# Nanobody mutations against a Replication factor-A protein 1 domain

The target is a Replication factor-A protein 1 N-terminal domain-containing protein from fabids.

Target sequence: MPVHLTPNAISAIVAGDVNSKPLVQVLDIKLIGNAQERYSLLISDAVSAEQAMLATQLNDIVKTGRVKKGSVIQLIDYVCSPIKNRKFVLSLVLH

Starting nanobody, numbered sequentially rather than by an antibody scheme: EVQLVESGGGVVQPGGSLRLSCVASRITVSRYIIAWYRQTPGNQRDWLATILISGTTEYADSVKGRFTVSRDNAKNTVYLQMNSLRPEDTALYYCRDLRSNYWGQGTLVTVSS

Here is the predicted structure of the unmutated complex.
């Protein structure tokens, strides 16, 4: 069965949606801190792509390889600040 | 450097069909997520359709059933088949790799009687 993404999920989250549980694809993963281990994921809803910070309690999903480049994940808990520098943080995902 | 070149635009009558091409150089299209967009003057680009690495496709509601995105790996090309064209489909059409912020020049489609 083909795995579909949830188009327009990113724009909905940026506009304030906190209730949907969209499917997105991980396009890239970067480690962005030496002193405090933190991962940034490039995620896509098939319409666009956006950088999202992984909450540090989730670091193990990346470190163990359960989430990697190409993974499709479901966003369960997340927040996107509407203010400057738009802070998009993923607090719970299903993989 | 990823370069995608759009072509196949032209003038067609309402109800007509047109196939756009997105030809890649320096990359293998099957390893990237490729999406089609269109833009009218003074407006933001509208997303139309995407083909995922897996070959799964996604469509905007506005074009579902009329437009089909496909990929020909031998020609390193992604196509947008546009059927039942309407005057409101008149726009500049772009393809893009979703990991990139590169936008090409686009290909113009004019639907007019």
């Amino acid at each position: 069965m083909p795995v579909h993404l949830t188009p327009n999920a990113i724009s909905a989250i940026v506009a304030g949606d906190v209730n949907s549980k969209p499917l997105v694809q991980v396009l890239d993963i970067k480690l962005i801190g030496n002193a405090q281990e933190r991962y940034s994921l490039l995620i896509s809803d098939a319409v666009s792509a956006e950088q999202a910070m992984l909450a540090t309690q989730l670091n193990d999903i990346v470190k163990t390889g359960r989430v990697k480049k190409g993974s499709v994940i479901q966003l369960i808990d997340y927040v996107c600040s509407p203010i400057k520098n738009r802070k998009f943080v993923l607090s719970l995902v299903l993989h | 450097e990823v370069q995608l070149v759009e072509s196949g635009g032209g003038v067609v009558q309402p109800g007509g069909s047109l196939r756009l091409s997105c030809v890649a150089s320096r990359i293998t299209v099957s390893r990237y997520i490729i999406a089609w967009y269109r833009q009218t003057p003074g407006n933001q680009r509208d997303w139309l359709a995407t083909i995922l690495i897996s070959g799964t496709t996604e469509y905007a509601d506005s074009v579902k059933g009329r437009f089909t995105v496909s990929r020909d790996n031998a020609k390193n090309t992604v196509y947008l088949q546009m059927n039942s064209l309407r005057p409101e489909d008149t726009a500049l059409y772009y393809c893009r790799d979703l990991r990139s912020n590169y936008w090409g020049q686009g290909t113009l489609v004019t639907v007019s009687s």

All structures and binding effects described here are computed, not measured.

## Round 1: T50N+L98I

Problem: How does the starting nanobody fare with T50N+L98I, in CDR2 and CDR3?

Solution: It ranks far worse. Binder Thr50 and Leu98 both rest against target Ala46, and Thr50 hydrogen-bonds to its backbone. The variant has no reliable pose, so neither mutation can be singled out.

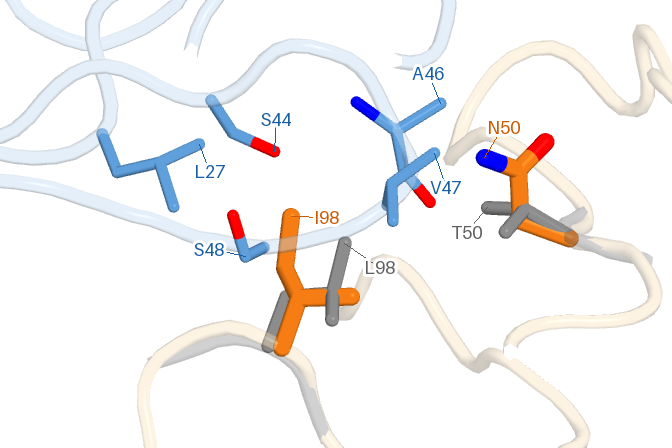
T50N+L98I laid onto the earlier pose near target Ala46 and Ser48, with old side chains gray, new ones orange and target residues blue. These views use one predicted model apiece and draw its polar contacts as dashes; the discussion ignores those that don't recur across predictions.

## Round 2: T56L

Problem: What does T56L do in CDR2?

Solution: Predicted affinity falls sharply. Leucine touches target Pro2 and His4 just as threonine does, so the contacts leave the drop unexplained.

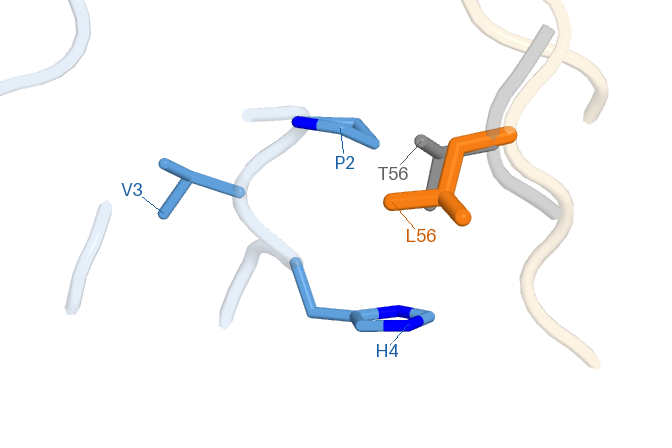
T56L beside target Pro2, Val3 and His4.

## Round 3: E58V

Problem: How does E58V, also in CDR2, compare with the current lead?

Solution: It comes out far behind in the prediction. Binder Glu58 hydrogen-bonds to target His4 and the Leu5 backbone, and lies against His4 and Ala46. Valine's side chain cannot form such bonds, which may explain why no dependable pose emerges.

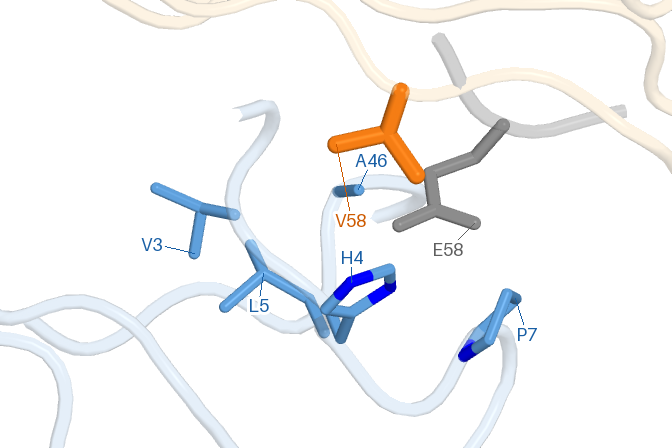
E58V near target His4, Leu5 and Ala46.

## Round 4: R99Y

Problem: What follows from R99Y in CDR3?

Solution: The variant is predicted to bind much more weakly. Binder Arg99 leans on target Leu27, near the similarly charged Lys69. Tyrosine removes that charge, yet the pose becomes uncertain, perhaps because a rigid ring fits poorly.

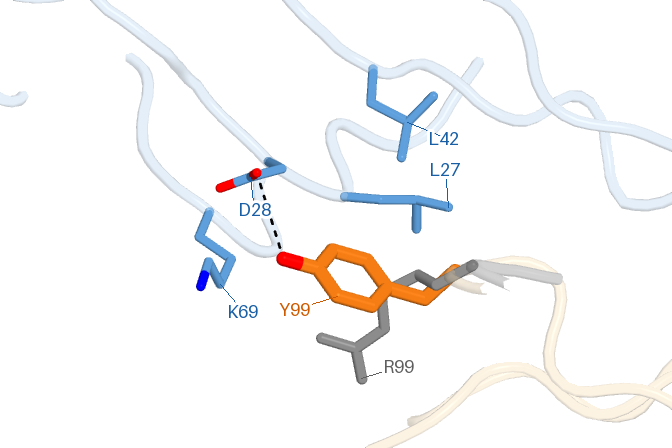
R99Y near target Leu27 and Lys69.

## Round 5: T56I

Problem: How does T56I fare in CDR2?

Solution: It ranks far worse. Isoleucine keeps threonine's contacts with target Pro2 and His4 and adds Val3. Since leucine also loses, this position may prefer a small or polar side chain.

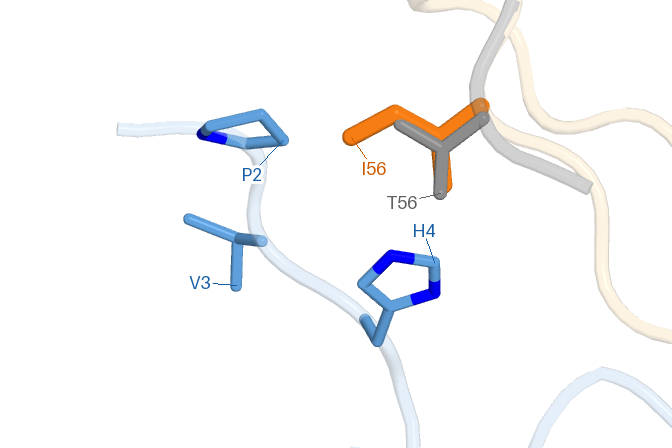
T56I beside target Pro2, Val3 and His4.

## Round 6: I33V+L52I

Problem: What is the effect of I33V+L52I, in CDR1 and CDR2?

Solution: The pair is expected to enhance affinity and becomes the current lead. The shorter Val33 still meets target Leu27, while Ile52 keeps target Leu5 and adds Gln25. Binder Ile53 gains packing and a backbone hydrogen bond with Gln25, and binder Trp47 now packs against Ala46. The surfaces may fit more closely, though neither mutation is tested alone.

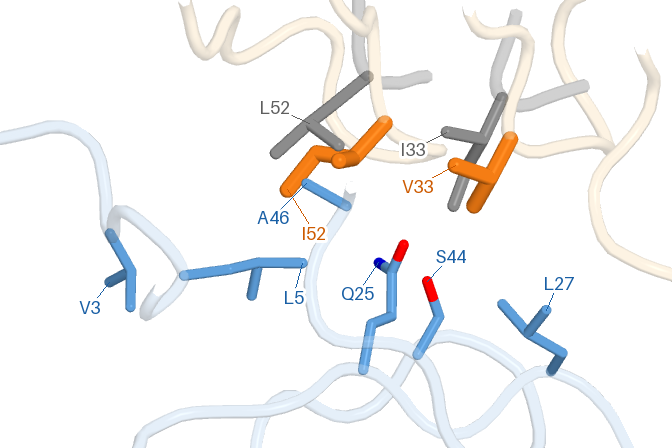
I33V+L52I near target Leu5, Gln25 and Leu27.

## Round 7: I53E+L98F

Problem: How does I53E+L98F, in CDR2 and CDR3, compare with the current lead?

Solution: It comes out far behind in the prediction, without a trustworthy pose. In the lead, Ile53 engages target Gln25, and Leu98 sits against target Ala46 and Ser48. Either the new charge or the bulky ring could be responsible.

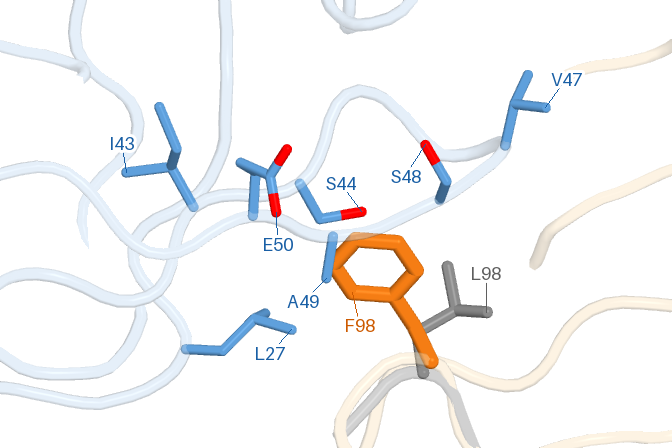
L98F laid onto the earlier pose near target Ser44, Val47 and Ser48.

## Round 8: T50F+E58Q

Problem: What happens with T50F+E58Q in CDR2?

Solution: Predicted affinity falls steeply, and the placement is unreliable. Phenylalanine lacks the hydroxyl of Thr50, which bonds to target Ala46, and may crowd that spot. Glutamine removes the charge of Glu58 beside target His4. Their effects cannot be separated.

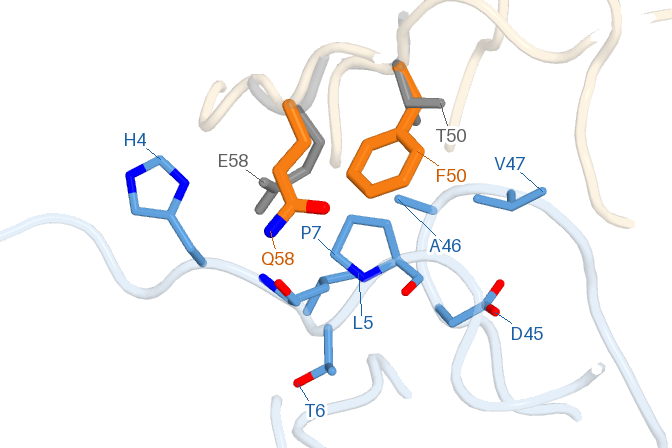
T50F+E58Q laid onto the earlier pose near target His4, Leu5 and Ala46.

## Round 9: R99W

Problem: What does R99W do in CDR3?

Solution: It is expected to reduce affinity greatly. Arg99 contacts target Leu27 and Leu42, whereas tryptophan contacts Asp28 and Leu42. Binder Ile52 also loses target Gln25. Together with the tyrosine result, this suggests that large rings disturb the fit.

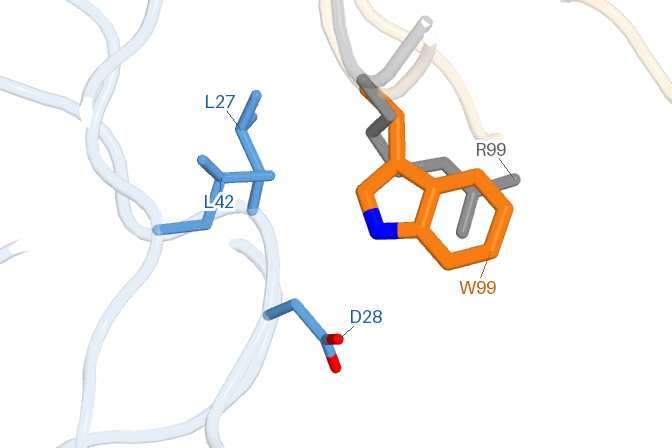
R99W near target Leu27, Asp28 and Leu42.

## Round 10: I52H+I53N

Problem: How does the nanobody fare with I52H+I53N in CDR2?

Solution: It ranks far worse, and the pose shifts. The isoleucines' contacts with target Leu5 and Gln25 disappear. His52 instead lies against target Asp77, Tyr78, Val79 and Ser91, hydrogen-bonding to the last, while Asn53 bonds to target Asn19. Binder Val33 loses Leu27, and binder Thr56 and Thr57 lose His4. The new polar contacts apparently cannot replace the original fit.

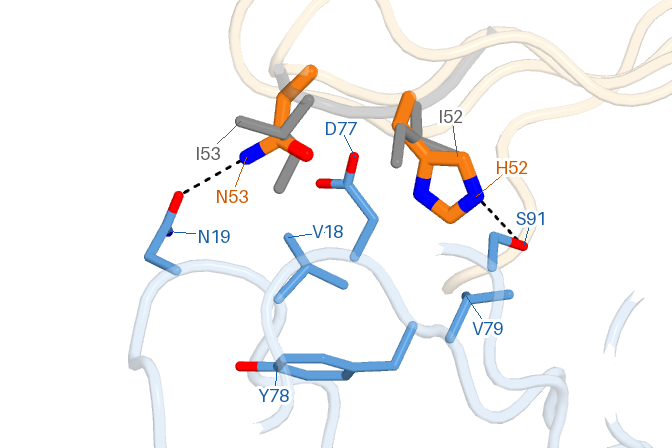
I52H+I53N near target Asn19, Tyr78 and Ser91, with the old binder laid onto the new pose.

## Round 11: T50S+R99G

Problem: What follows from T50S+R99G, in CDR2 and CDR3?

Solution: This variant is predicted to bind more tightly and becomes the current lead. Ser50 preserves threonine's packing and hydrogen bond with target Ala46. Gly99 only grazes target Leu27 and Leu42, where arginine packs, and binder Thr57 loses its backbone bond to His4. Shedding bulk or positive charge might outweigh these losses, but the credit belongs to the pair.

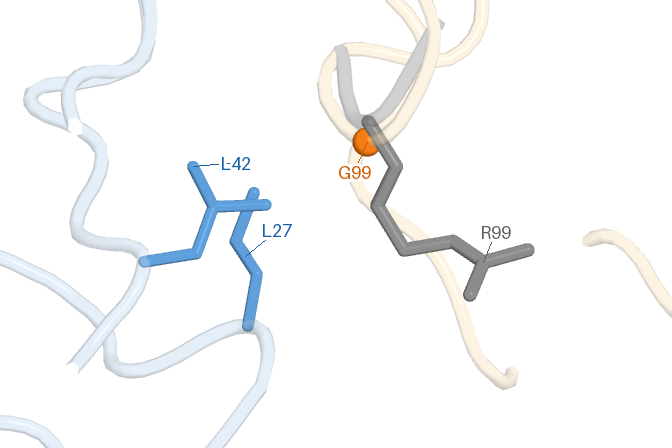
R99G near target Leu27 and Leu42.

## Round 12: A35W+I52V

Problem: What is the effect of A35W+I52V, in CDR1 and CDR2?

Solution: Predicted affinity falls a long way, and no convincing pose remains. Binder Ala35 just brushes target Ala46, so tryptophan may not have room. Valine could also weaken the packing Ile52 provides against target Leu5 and Gln25.

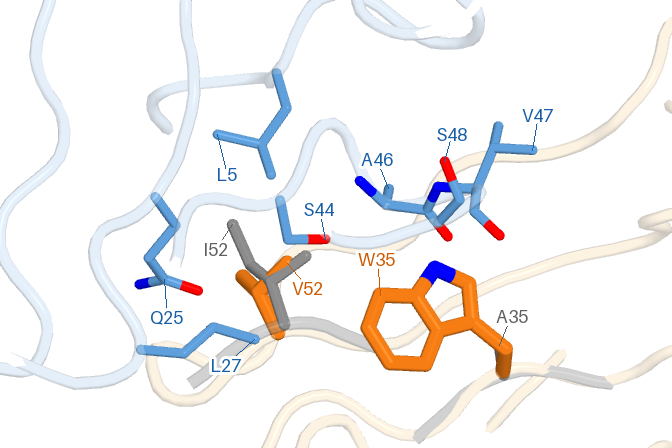
A35W+I52V laid onto the earlier pose near target Leu5, Gln25 and Ala46.

## Round 13: L98Q

Problem: How does L98Q fare in CDR3?

Solution: It ranks far worse, with an uncertain pose. A polar amide replaces the leucine that packs against target Ala46 and Ser48, suggesting that nonpolar character matters. Shape may matter too, although the losing isoleucine and phenylalanine variants each carry a second mutation.

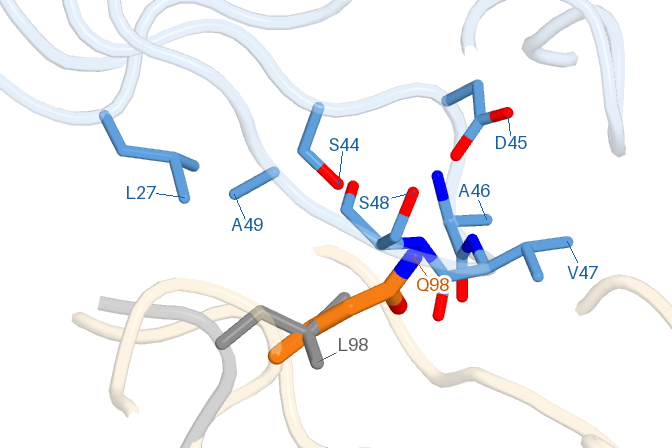
L98Q laid onto the earlier pose near target Ala46 and Ser48.

## Round 14: S50L

Problem: What does S50L do in CDR2?

Solution: The nanobody is predicted to bind far more weakly and has no reliable placement. Leucine is larger than serine and cannot supply its side-chain hydrogen bond to the backbone of target Ala46. A need for a small hydroxyl-bearing residue would fit every variant tried here.

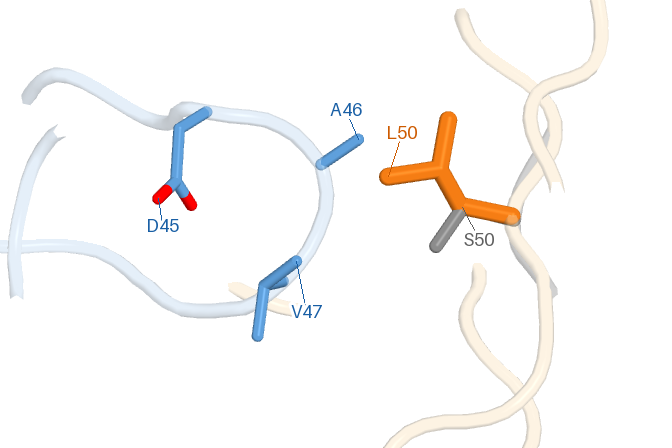
S50L laid onto the earlier pose near target Asp45, Ala46 and Val47.

## Round 15: T28D

Problem: How does T28D in CDR1 compare with the current lead?

Solution: It ranks about the same and is not kept. Neither threonine nor aspartate holds a lasting contact with the target. Binder Ile53 gains a contact with target Lys69, without evident benefit.

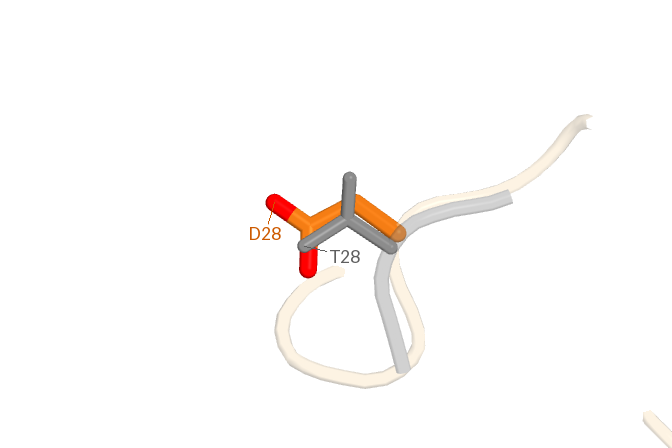
T28D, with no target residue close enough to be drawn.

## Round 16: Y32D

Problem: What happens with Y32D in CDR1?

Solution: It comes out ahead in the prediction and becomes the current lead. Tyrosine and aspartate both make only glancing contact with target Lys69. A negative charge near that lysine may help, though no salt bridge is modelled.

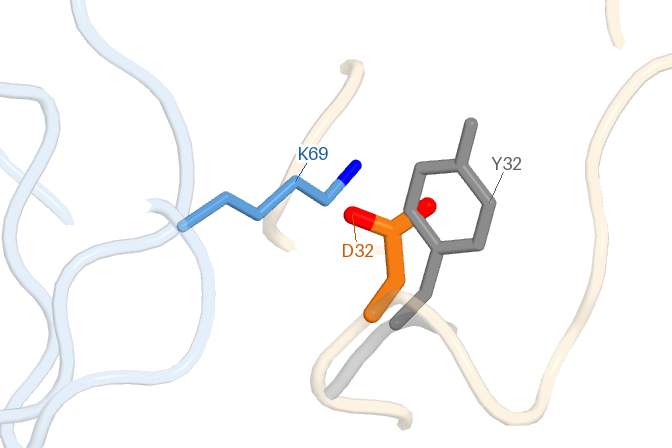
Y32D near target Lys69.

## Round 17: R31K

Problem: What is the effect of R31K in CDR1?

Solution: Predicted affinity is essentially unchanged, so the lead keeps Arg31. Both residues make a backbone hydrogen bond with target Lys69, which plausibly depends little on the side chain. Lysine is no longer modelled with its charge close to Lys69, but this brings no clear gain.

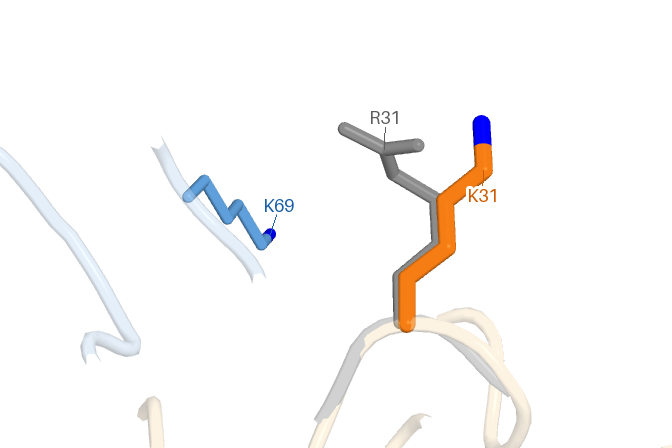
R31K near target Lys69.

## The resulting design

The best design overall carries Y32D+I33V+T50S+L52I+R99G. It ranks far better than the start, and its interface is predicted with confidence.

Final sequence: EVQLVESGGGVVQPGGSLRLSCVASRITVSRDVIAWYRQTPGNQRDWLASIIISGTTEYADSVKGRFTVSRDNAKNTVYLQMNSLRPEDTALYYCRDLGSNYWGQGTLVTVSS

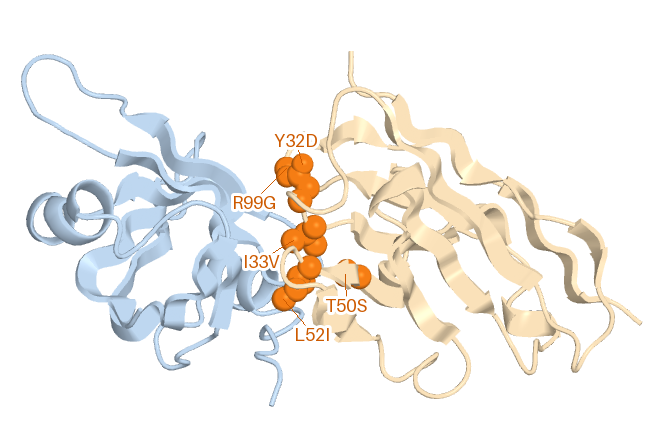
The whole final complex, with the target pale blue, the binder pale orange and side chains that differ from the start as orange spheres.

## What this target wants from a binder

The predictions favor a close fit around the target's Ala46–Ser48 loop. The binder supplies a small hydroxyl-bearing residue at position 50 and leucine at 98. Framework Tyr37 and Trp47 hydrogen-bond to this loop's backbone, though neither is varied.

Along target Pro2–Leu5, the predictions favor the hydrogen-bonding Glu58 and the small Thr56. Branched nonpolar binder residues, Val33, Ile52 and Ile53, cover target Leu27, Leu5 and Gln25, respectively. Near target Lys69, aspartate is preferred to tyrosine at binder position 32, while 31 accepts arginine or lysine. Glycine at 99 is favored in combination with Ser50.

The predictions argue against aromatic rings at 99, leucine at 50, leucine or isoleucine at 56, valine at 58 and glutamine at 98. Tryptophan at 35 and polar replacements at 52 and 53 also look unfavorable, although that evidence comes only from paired mutations.